A tryptophan on a strand of the target, a HicB family protein from Actinomycetes, lies at the centre of the site addressed by this 79-residue minibinder. Around it are leucines, acidic residues and a helix bearing both nonpolar and charged side chains. All structures and binding changes described here are computed, not measured in the laboratory.

Target sequence: MSMNTSVIVNHYSYRVQWSAEDGEYVGTCAELPGLSWLDESPAKTLNGIQKVAGEAVADMEANGGKIPEPYGPLFV

Starting binder sequence: SERTYRILLGLFQMMLAELGRVGQEALRRFKETYSPGSFVTPLHRFAKRKGVKVDSEEVNQFLKRAYAAWREDKRRRAQ

Predicted structure:
């Protein structure tokens, strides 16, 4: 993954929420809505969703696909 | 480990079978696209329902390996 791609993924909008149903925290990425990550702590969950988002973007680049632009600060 | 891989492969196949046509379409997309990561949480939840203890990292590593293996097999068959 390139330096610019790593920066873009770091600018994505992530959420970490407790899931009572799963008994774990759920991490999601707004720009990549098909991805999520379950983990036991908020920190591990954020790290995991950021990791899988980076892997997805790297694969999109390798296959000539367009990577999503970060939504930025207006995303709620 | 190879044992963890075999266990997760079996669970993944079971999960897809329980989803029927939706699962077969998801498997087709998995084999043809970049996004093994989209199955991390579904397979993790399925494993928990079946009483198998795994974490998201183990599931993600399984999916990456399975995707690579299916891409290699497809390439071999095209020759």
């Amino acid at each position: 993954m390139s330096m610019n791609t790593s920066v873009i993924v770091n600018h994505y909008s992530y959420r970490v929420q407790w899931s009572a149903e799963d008994g774990e925290y759920v991490g999601t990425c707004a720009e990549l809505p098909g991805l999520s990550w379950l983990d036991e702590s908020p920190a591990k969950t954020l790290n995991g969703i950021q990791k899988v988002a980076g892997e997805a973007v790297a694969d999109m680049e390798a296959n000539g696909g367009k990577i999503p632009e970060p939504y930025g600060p207006l995303f709620v | 480990s190879e044992r963890t891989y075999r266990i997760l492969l079996g669970l993944f196949q079971m999960m897809l079978a329980e989803l029927g046509r939706v699962g077969q379409e998801a498997l087709r997309r998995f084999k043809e696209t970049y996004s093994p990561g989209s199955f991390v949480t579904p397979l993790h939840r399925f494993a928990k329902r079946k009483g198998v203890k795994v974490d998201s990292e183990e599931v993600n590593q399984f999916l990456k390996r399975a995707y690579a293996a299916w891409r290699e097999d497809k390439r071999r068959r095209a020759q």

Round 1 tests p.Val40Thr in binder helix 3, where the valine rests against that tryptophan, target Trp37. The variant is predicted to bind more weakly and is set aside. Thr40 still meets the ring, but binder Glu57 loses its contact there. A hydroxyl probably suits this aromatic surface less well than a methyl group.

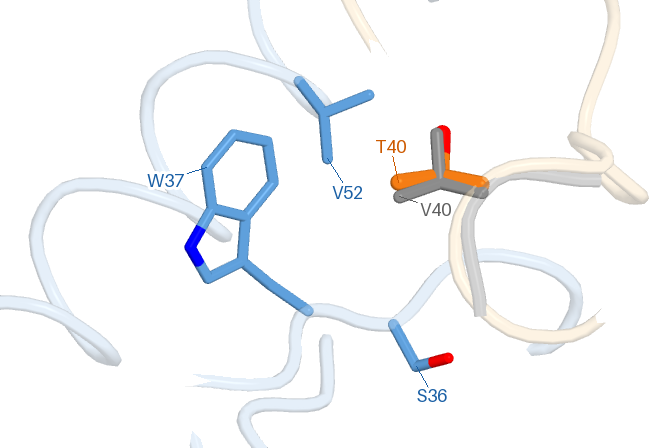
The p.Val40Thr swap near target Ser36, Trp37 and Val52, with the old side chain gray, the new one orange and target residues blue. These views use one predicted model apiece and draw its polar contacts as dashes; the text follows the consensus of the predictions, so the two can differ.

In round 2, p.Ser35Tyr replaces a loop serine that grazes target Asp59. The swap is predicted to be neutral and is not kept. Tyr35 lies against target Leu35, Ala56 and Met60, while binder Tyr34 loses Asp59, so gain and loss may cancel.

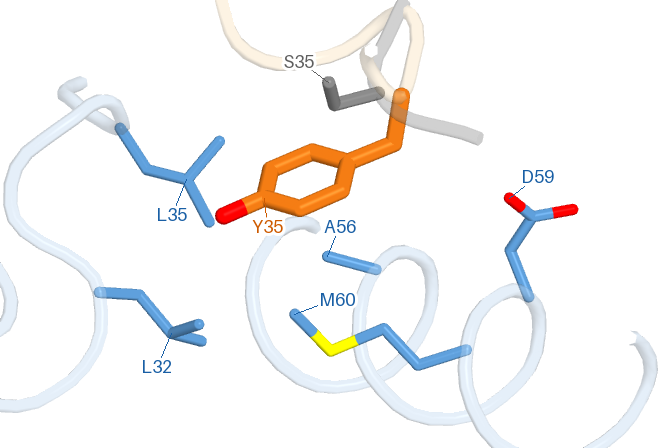
The p.Ser35Tyr swap with target Leu35, Ala56, Asp59 and Met60.

Round 3 combines p.Gly37Ser + p.Ser56Phe + p.Asn60Arg. Gly37, in helix 3, skims target Leu35 and Val52. In helix 4, Ser56 and Asn60 both contact target Trp37 and hydrogen-bond to the Leu38 backbone and Glu55, respectively. Predicted affinity falls sharply, and the binder cannot be reliably placed. Crowding around Trp37 is plausible, although no single swap can be blamed.

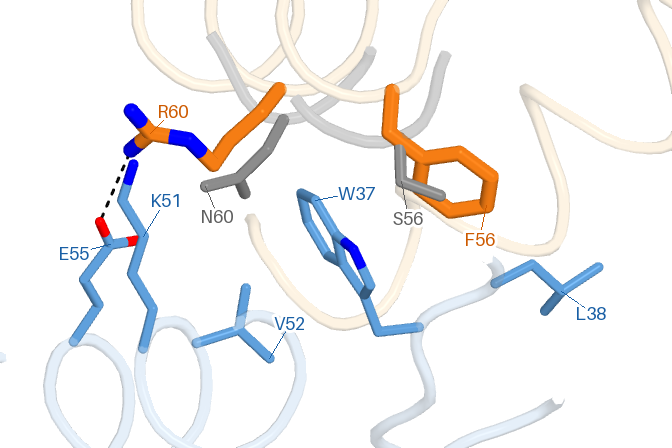
The p.Ser56Phe and p.Asn60Arg swaps with target Trp37, Leu38 and Glu55.

Round 4, p.Arg45Gln + p.Glu57Tyr, alters an arginine salt-bridged to target Asp22 and a glutamate that pairs with target Lys51 and touches Trp37. The pair is predicted to be strongly deleterious, so the starting design stands. No dependable binding mode emerges, perhaps because both charge pairs are removed.

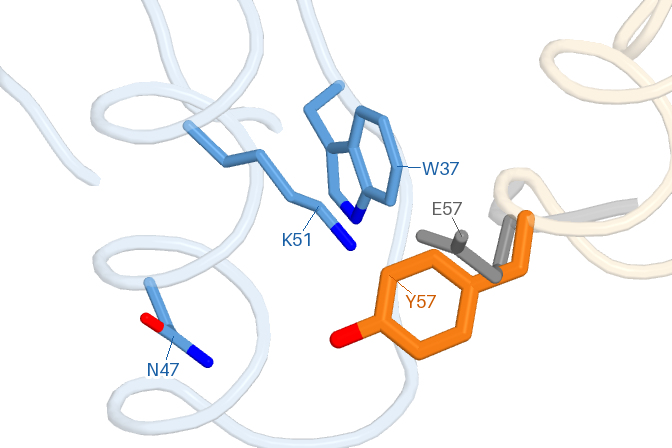
The p.Glu57Tyr swap, overlaid on the earlier design's pose, with target Trp37, Asn47 and Lys51.

Round 5 applies p.Gly37Phe to the glycine lying loosely by target Leu35 and Val52. This variant is predicted to bind more tightly and becomes the best design so far. Phe37 settles against Val52, Glu55 and Ala56 of the target helix. The ring probably fills vacant space, outweighing the packing lost between binder Tyr34 and target Asp59 and between binder Lys64 and target Glu55.

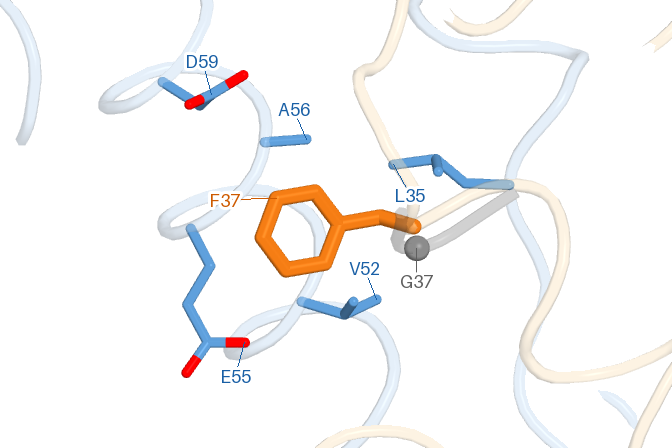
The p.Gly37Phe swap with target Leu35, Val52, Glu55 and Ala56.

In round 6, p.Lys64Arg changes a helix 4 lysine salt-bridged to target Glu55. Predicted affinity falls, and the lysine stays. Arg64 keeps the bridge and adds packing against Glu55, so the contacts do not explain the decline.

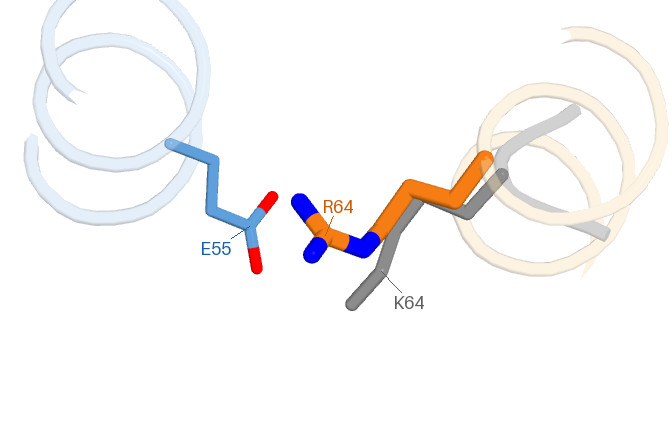
The p.Lys64Arg swap beside target Glu55.

Round 7 introduces p.Thr41Leu + p.Glu57Phe. Thr41, in helix 3, hydrogen-bonds to the side chain and backbone of target Ser36 and touches Leu38, while Glu57 engages target Trp37 and Lys51. The swaps are predicted to destabilize the complex severely, leaving its arrangement uncertain. Neither new side chain can supply the original polar bonds, which is a likely cause.

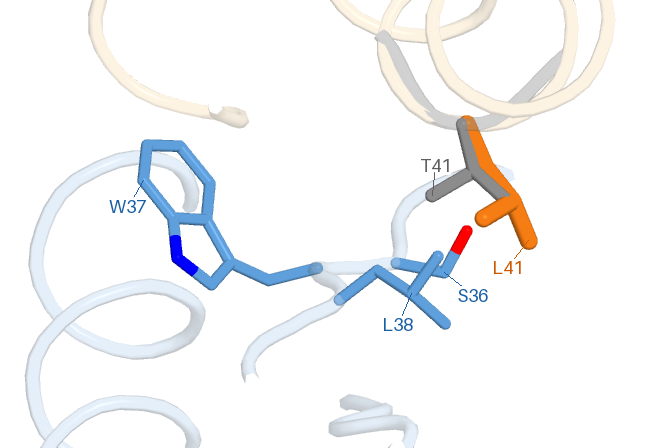
The p.Thr41Leu swap with target Ser36, Trp37 and Leu38.

Round 8 tests p.Ser56Leu alone, at the serine that adjoins target Trp37 and bonds to the Leu38 backbone. Binding is predicted to be far weaker, and the serine is retained. The variant has no well-defined placement, suggesting that a bulky, nonpolar side chain fits poorly against this strand.

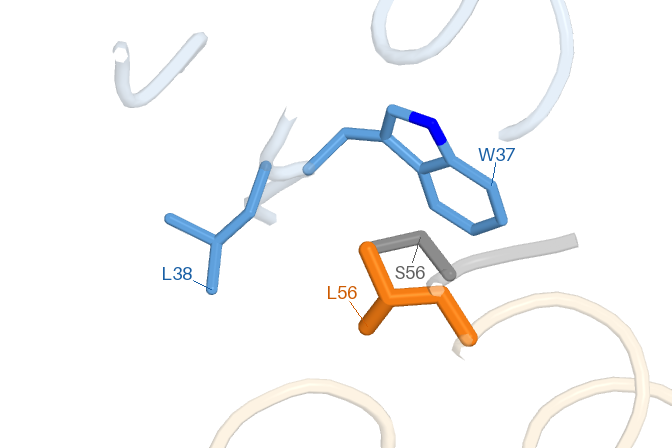
The p.Ser56Leu swap with target Trp37 and Leu38.

Round 9 brings together p.Ser38Glu + p.Phe39Leu + p.Phe62Ala. Ser38 only brushes target Gly34 and Leu35, and the phenylalanines, in helices 3 and 4, make no persistent target contact. The set is predicted to be beneficial and is carried forward. Glu38 remains peripheral, and Leu39 and Ala62 stay off the interface. The contacts offer no explanation, though altered packing within the binder is possible.

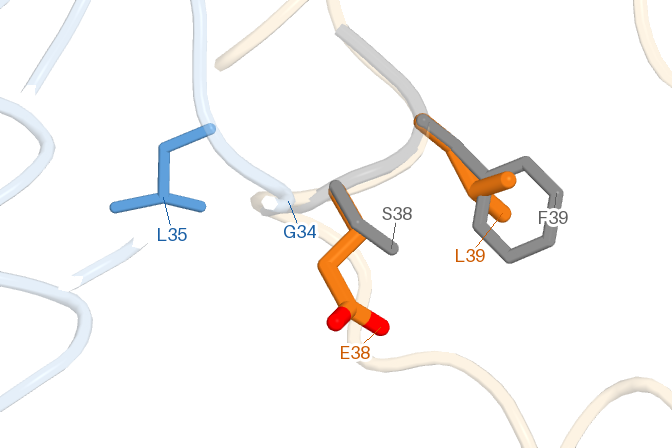
The p.Ser38Glu and p.Phe39Leu swaps with target Gly34 and Leu35.

In round 10, p.Thr41Leu + p.His44Trp + p.Lys64Tyr replaces the threonine bonded to target Ser36, a histidine resting on target Leu38 and the lysine paired with target Glu55. Predicted affinity drops steeply. Leu41 touches Ser36 and Leu38 without hydrogen bonds, Trp44 spreads over target Asp22, Glu24 and Leu38, and Tyr64 scarcely reaches target Asp59. Binder Val40 also loses Trp37, and binder Lys48 its bridge to Glu24. Added bulk apparently fails to make up for the lost polar bonds.

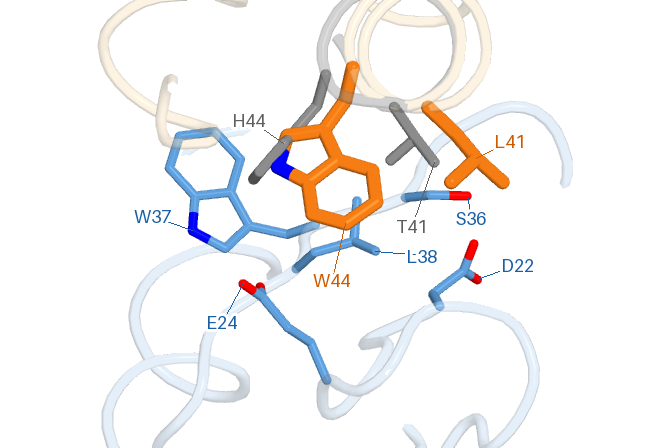
The p.Thr41Leu and p.His44Trp swaps with target Asp22, Glu24, Ser36 and Leu38.

Round 11, p.Arg21Val + p.Arg28Asp, changes arginines in a binder loop and helix 2, neither in regular contact with the target. Predicted affinity rises, making this the best design so far. The new residues also lack lasting contacts, leaving the gain unexplained at the interface. Reduced positive charge might act on the binder's own fold.

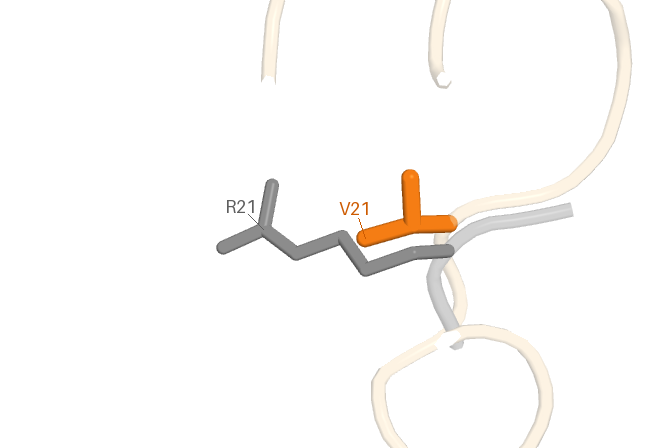
The p.Arg21Val swap, with no target residue near enough to be drawn.

Round 12 tests p.Glu38Phe + p.His44Arg + p.Ser56Asn. Glu38 skirts target Gly34 and Leu35, His44 contacts target Leu38, and Ser56 meets both Trp37 and Leu38. The combination is predicted to be highly deleterious. Phe38 nonetheless covers target Leu32, Gly34 and Leu35, Asn56 preserves the serine's contacts, and binder Ser35 gains a hydrogen bond to target Asp59. Arg44 leaves Leu38 and bridges to target Glu24 in place of binder Lys48, a rearrangement that may contribute to the loss.

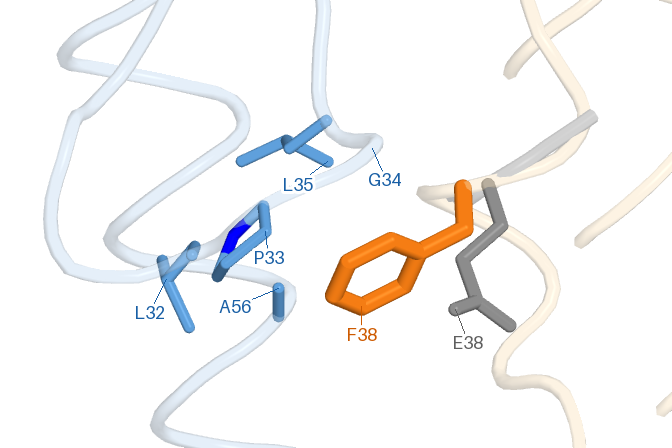
The p.Glu38Phe swap with target Leu32, Pro33, Gly34 and Leu35.

In round 13, p.Phe37Tyr adds a hydroxyl to the ring now lying on target Val52, Glu55, Ala56 and Asp59. Predicted affinity is essentially unchanged, and Phe37 stays. Tyrosine touches the same residues, implying that the shared ring is what matters.

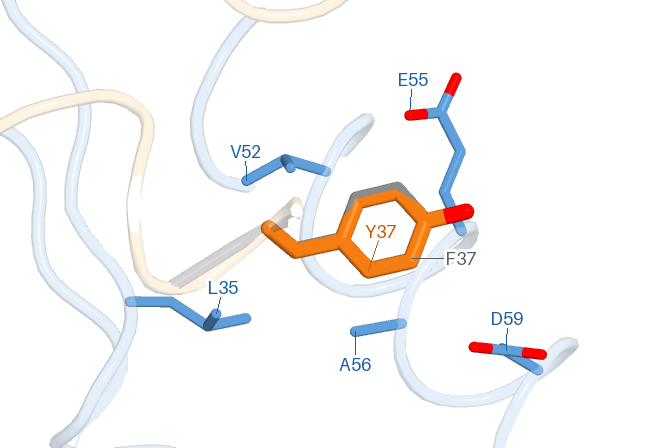
The p.Phe37Tyr swap with target Val52, Glu55, Ala56 and Asp59.

Round 14 applies p.Arg45Asn + p.Gln61Ala to the arginine paired with target Asp22 and a helix 4 glutamine at the fringe of target Lys51. The variant is predicted to bind more weakly. Asn45 hydrogen-bonds to Asp22, and Ala61 has no stable contact. Trading a salt bridge for a neutral bond is the likelier cost, but the swaps are not tested separately.

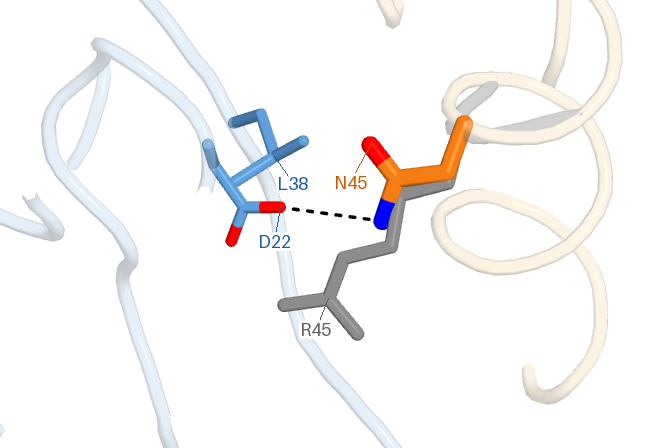
The p.Arg45Asn swap with target Asp22 and Leu38.

Round 15 combines p.Glu38Gln + p.His44Val + p.Asn60Trp, changing the glutamate near target Gly34 and Leu35, the histidine on target Leu38 and the asparagine linking target Trp37 and Glu55. A large destabilization of the complex is predicted. Gln38 grazes only Gly34, Val44 keeps Leu38, Trp60 adds target Val52 to the asparagine's partners, and binder Phe37 gains Leu35. These contacts do not account for the result, although tryptophan may strain the fit.

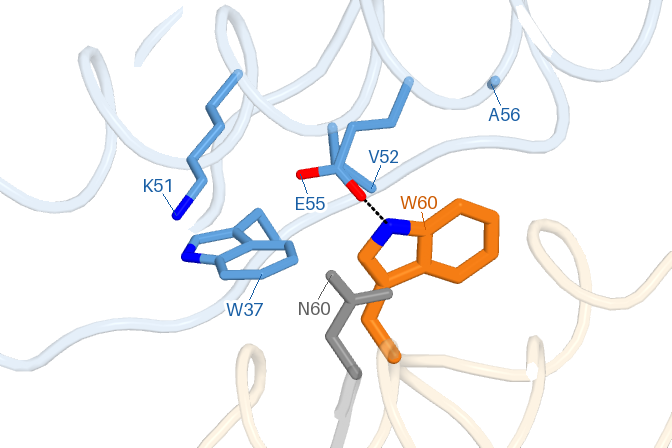
The p.Asn60Trp swap with target Trp37, Val52 and Glu55.

Round 16 makes the single swap p.Ser56Arg at the serine contacting target Trp37 and the Leu38 backbone. It is predicted to be deleterious. Arg56 keeps those contacts and forms a salt bridge with target Glu24, but binder His44 loses Leu38, and binder Lys48 loses both Asp22 and Glu24. The long side chain seems to gain its new partner at its neighbours' expense.

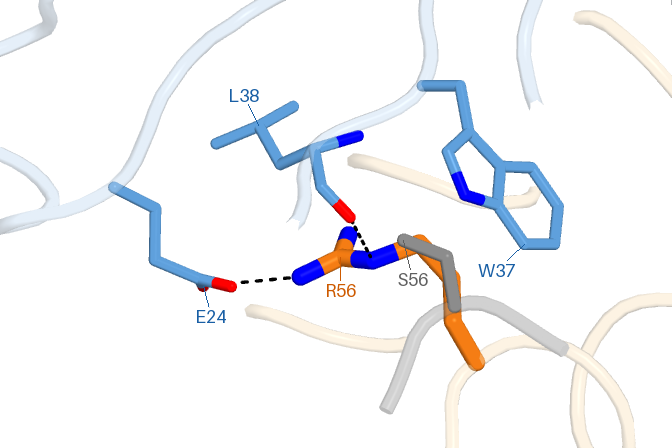
The p.Ser56Arg swap with target Glu24, Trp37 and Leu38.

In round 17, p.Phe37His + p.Ser56Tyr + p.Glu57Tyr replaces the ring on the target helix and the residues beside target Trp37 that bond to Leu38 and Lys51. The variant is predicted to bind much more weakly, and its position on the target is unresolved. A more polar ring, crowding at the strand and a missing charge pair could each contribute.

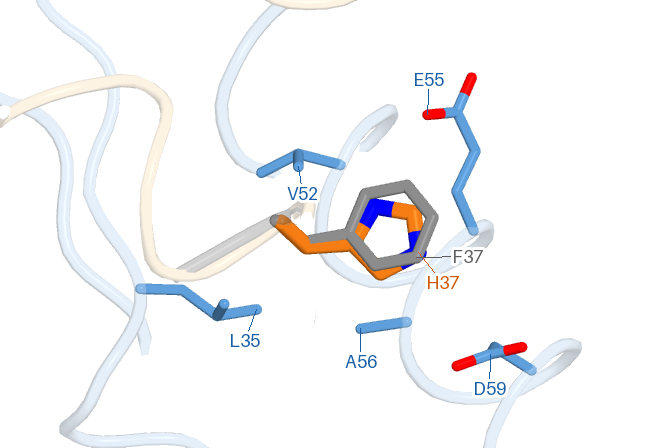
The p.Phe37His swap with target Val52, Glu55, Ala56 and Asp59.

The best design overall is that of round 11, which carries p.Arg21Val + p.Arg28Asp + p.Gly37Phe + p.Ser38Glu + p.Phe39Leu + p.Phe62Ala. It is predicted to bind far more tightly than the starting design, through a confidently modelled interface that also includes a salt bridge from binder Lys53 to target Glu40.

Final binder sequence: SERTYRILLGLFQMMLAELGVVGQEALDRFKETYSPFELVTPLHRFAKRKGVKVDSEEVNQALKRAYAAWREDKRRRAQ

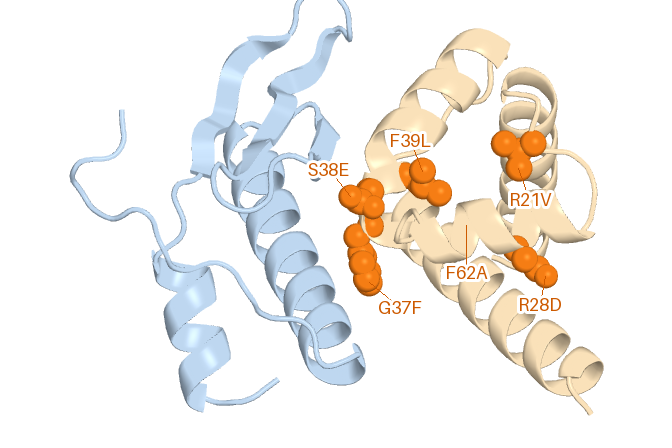
The whole final complex, with the target pale blue, the binder pale orange and side chains that differ from the start as orange spheres.

For this target, the predictions favor a binder that combines close packing with specific polar bonds from helices 3 and 4. Binder position 37 suits phenylalanine or tyrosine, laid against the target helix. Target Trp37 is best surrounded by nonpolar Val40, small Ser56, Glu57 and Asn60, while binder Thr41 hydrogen-bonds to target Ser36 and binder His44 covers target Leu38. Binder Arg45, Lys48, Lys53 and Lys64 match the target's acidic residues, and Glu57 matches its Lys51.

The preferences at binder positions 37, 40, 56 and 64 rest on single swaps, whereas the others are inferred from combinations or from contacts alone. Positions outside the interface can also raise predicted affinity. The predictions argue against threonine at 40, arginine at 64, larger residues at 56, and exchanging hydrogen bonds or salt bridges for bulky side chains, even where these touch more of the target.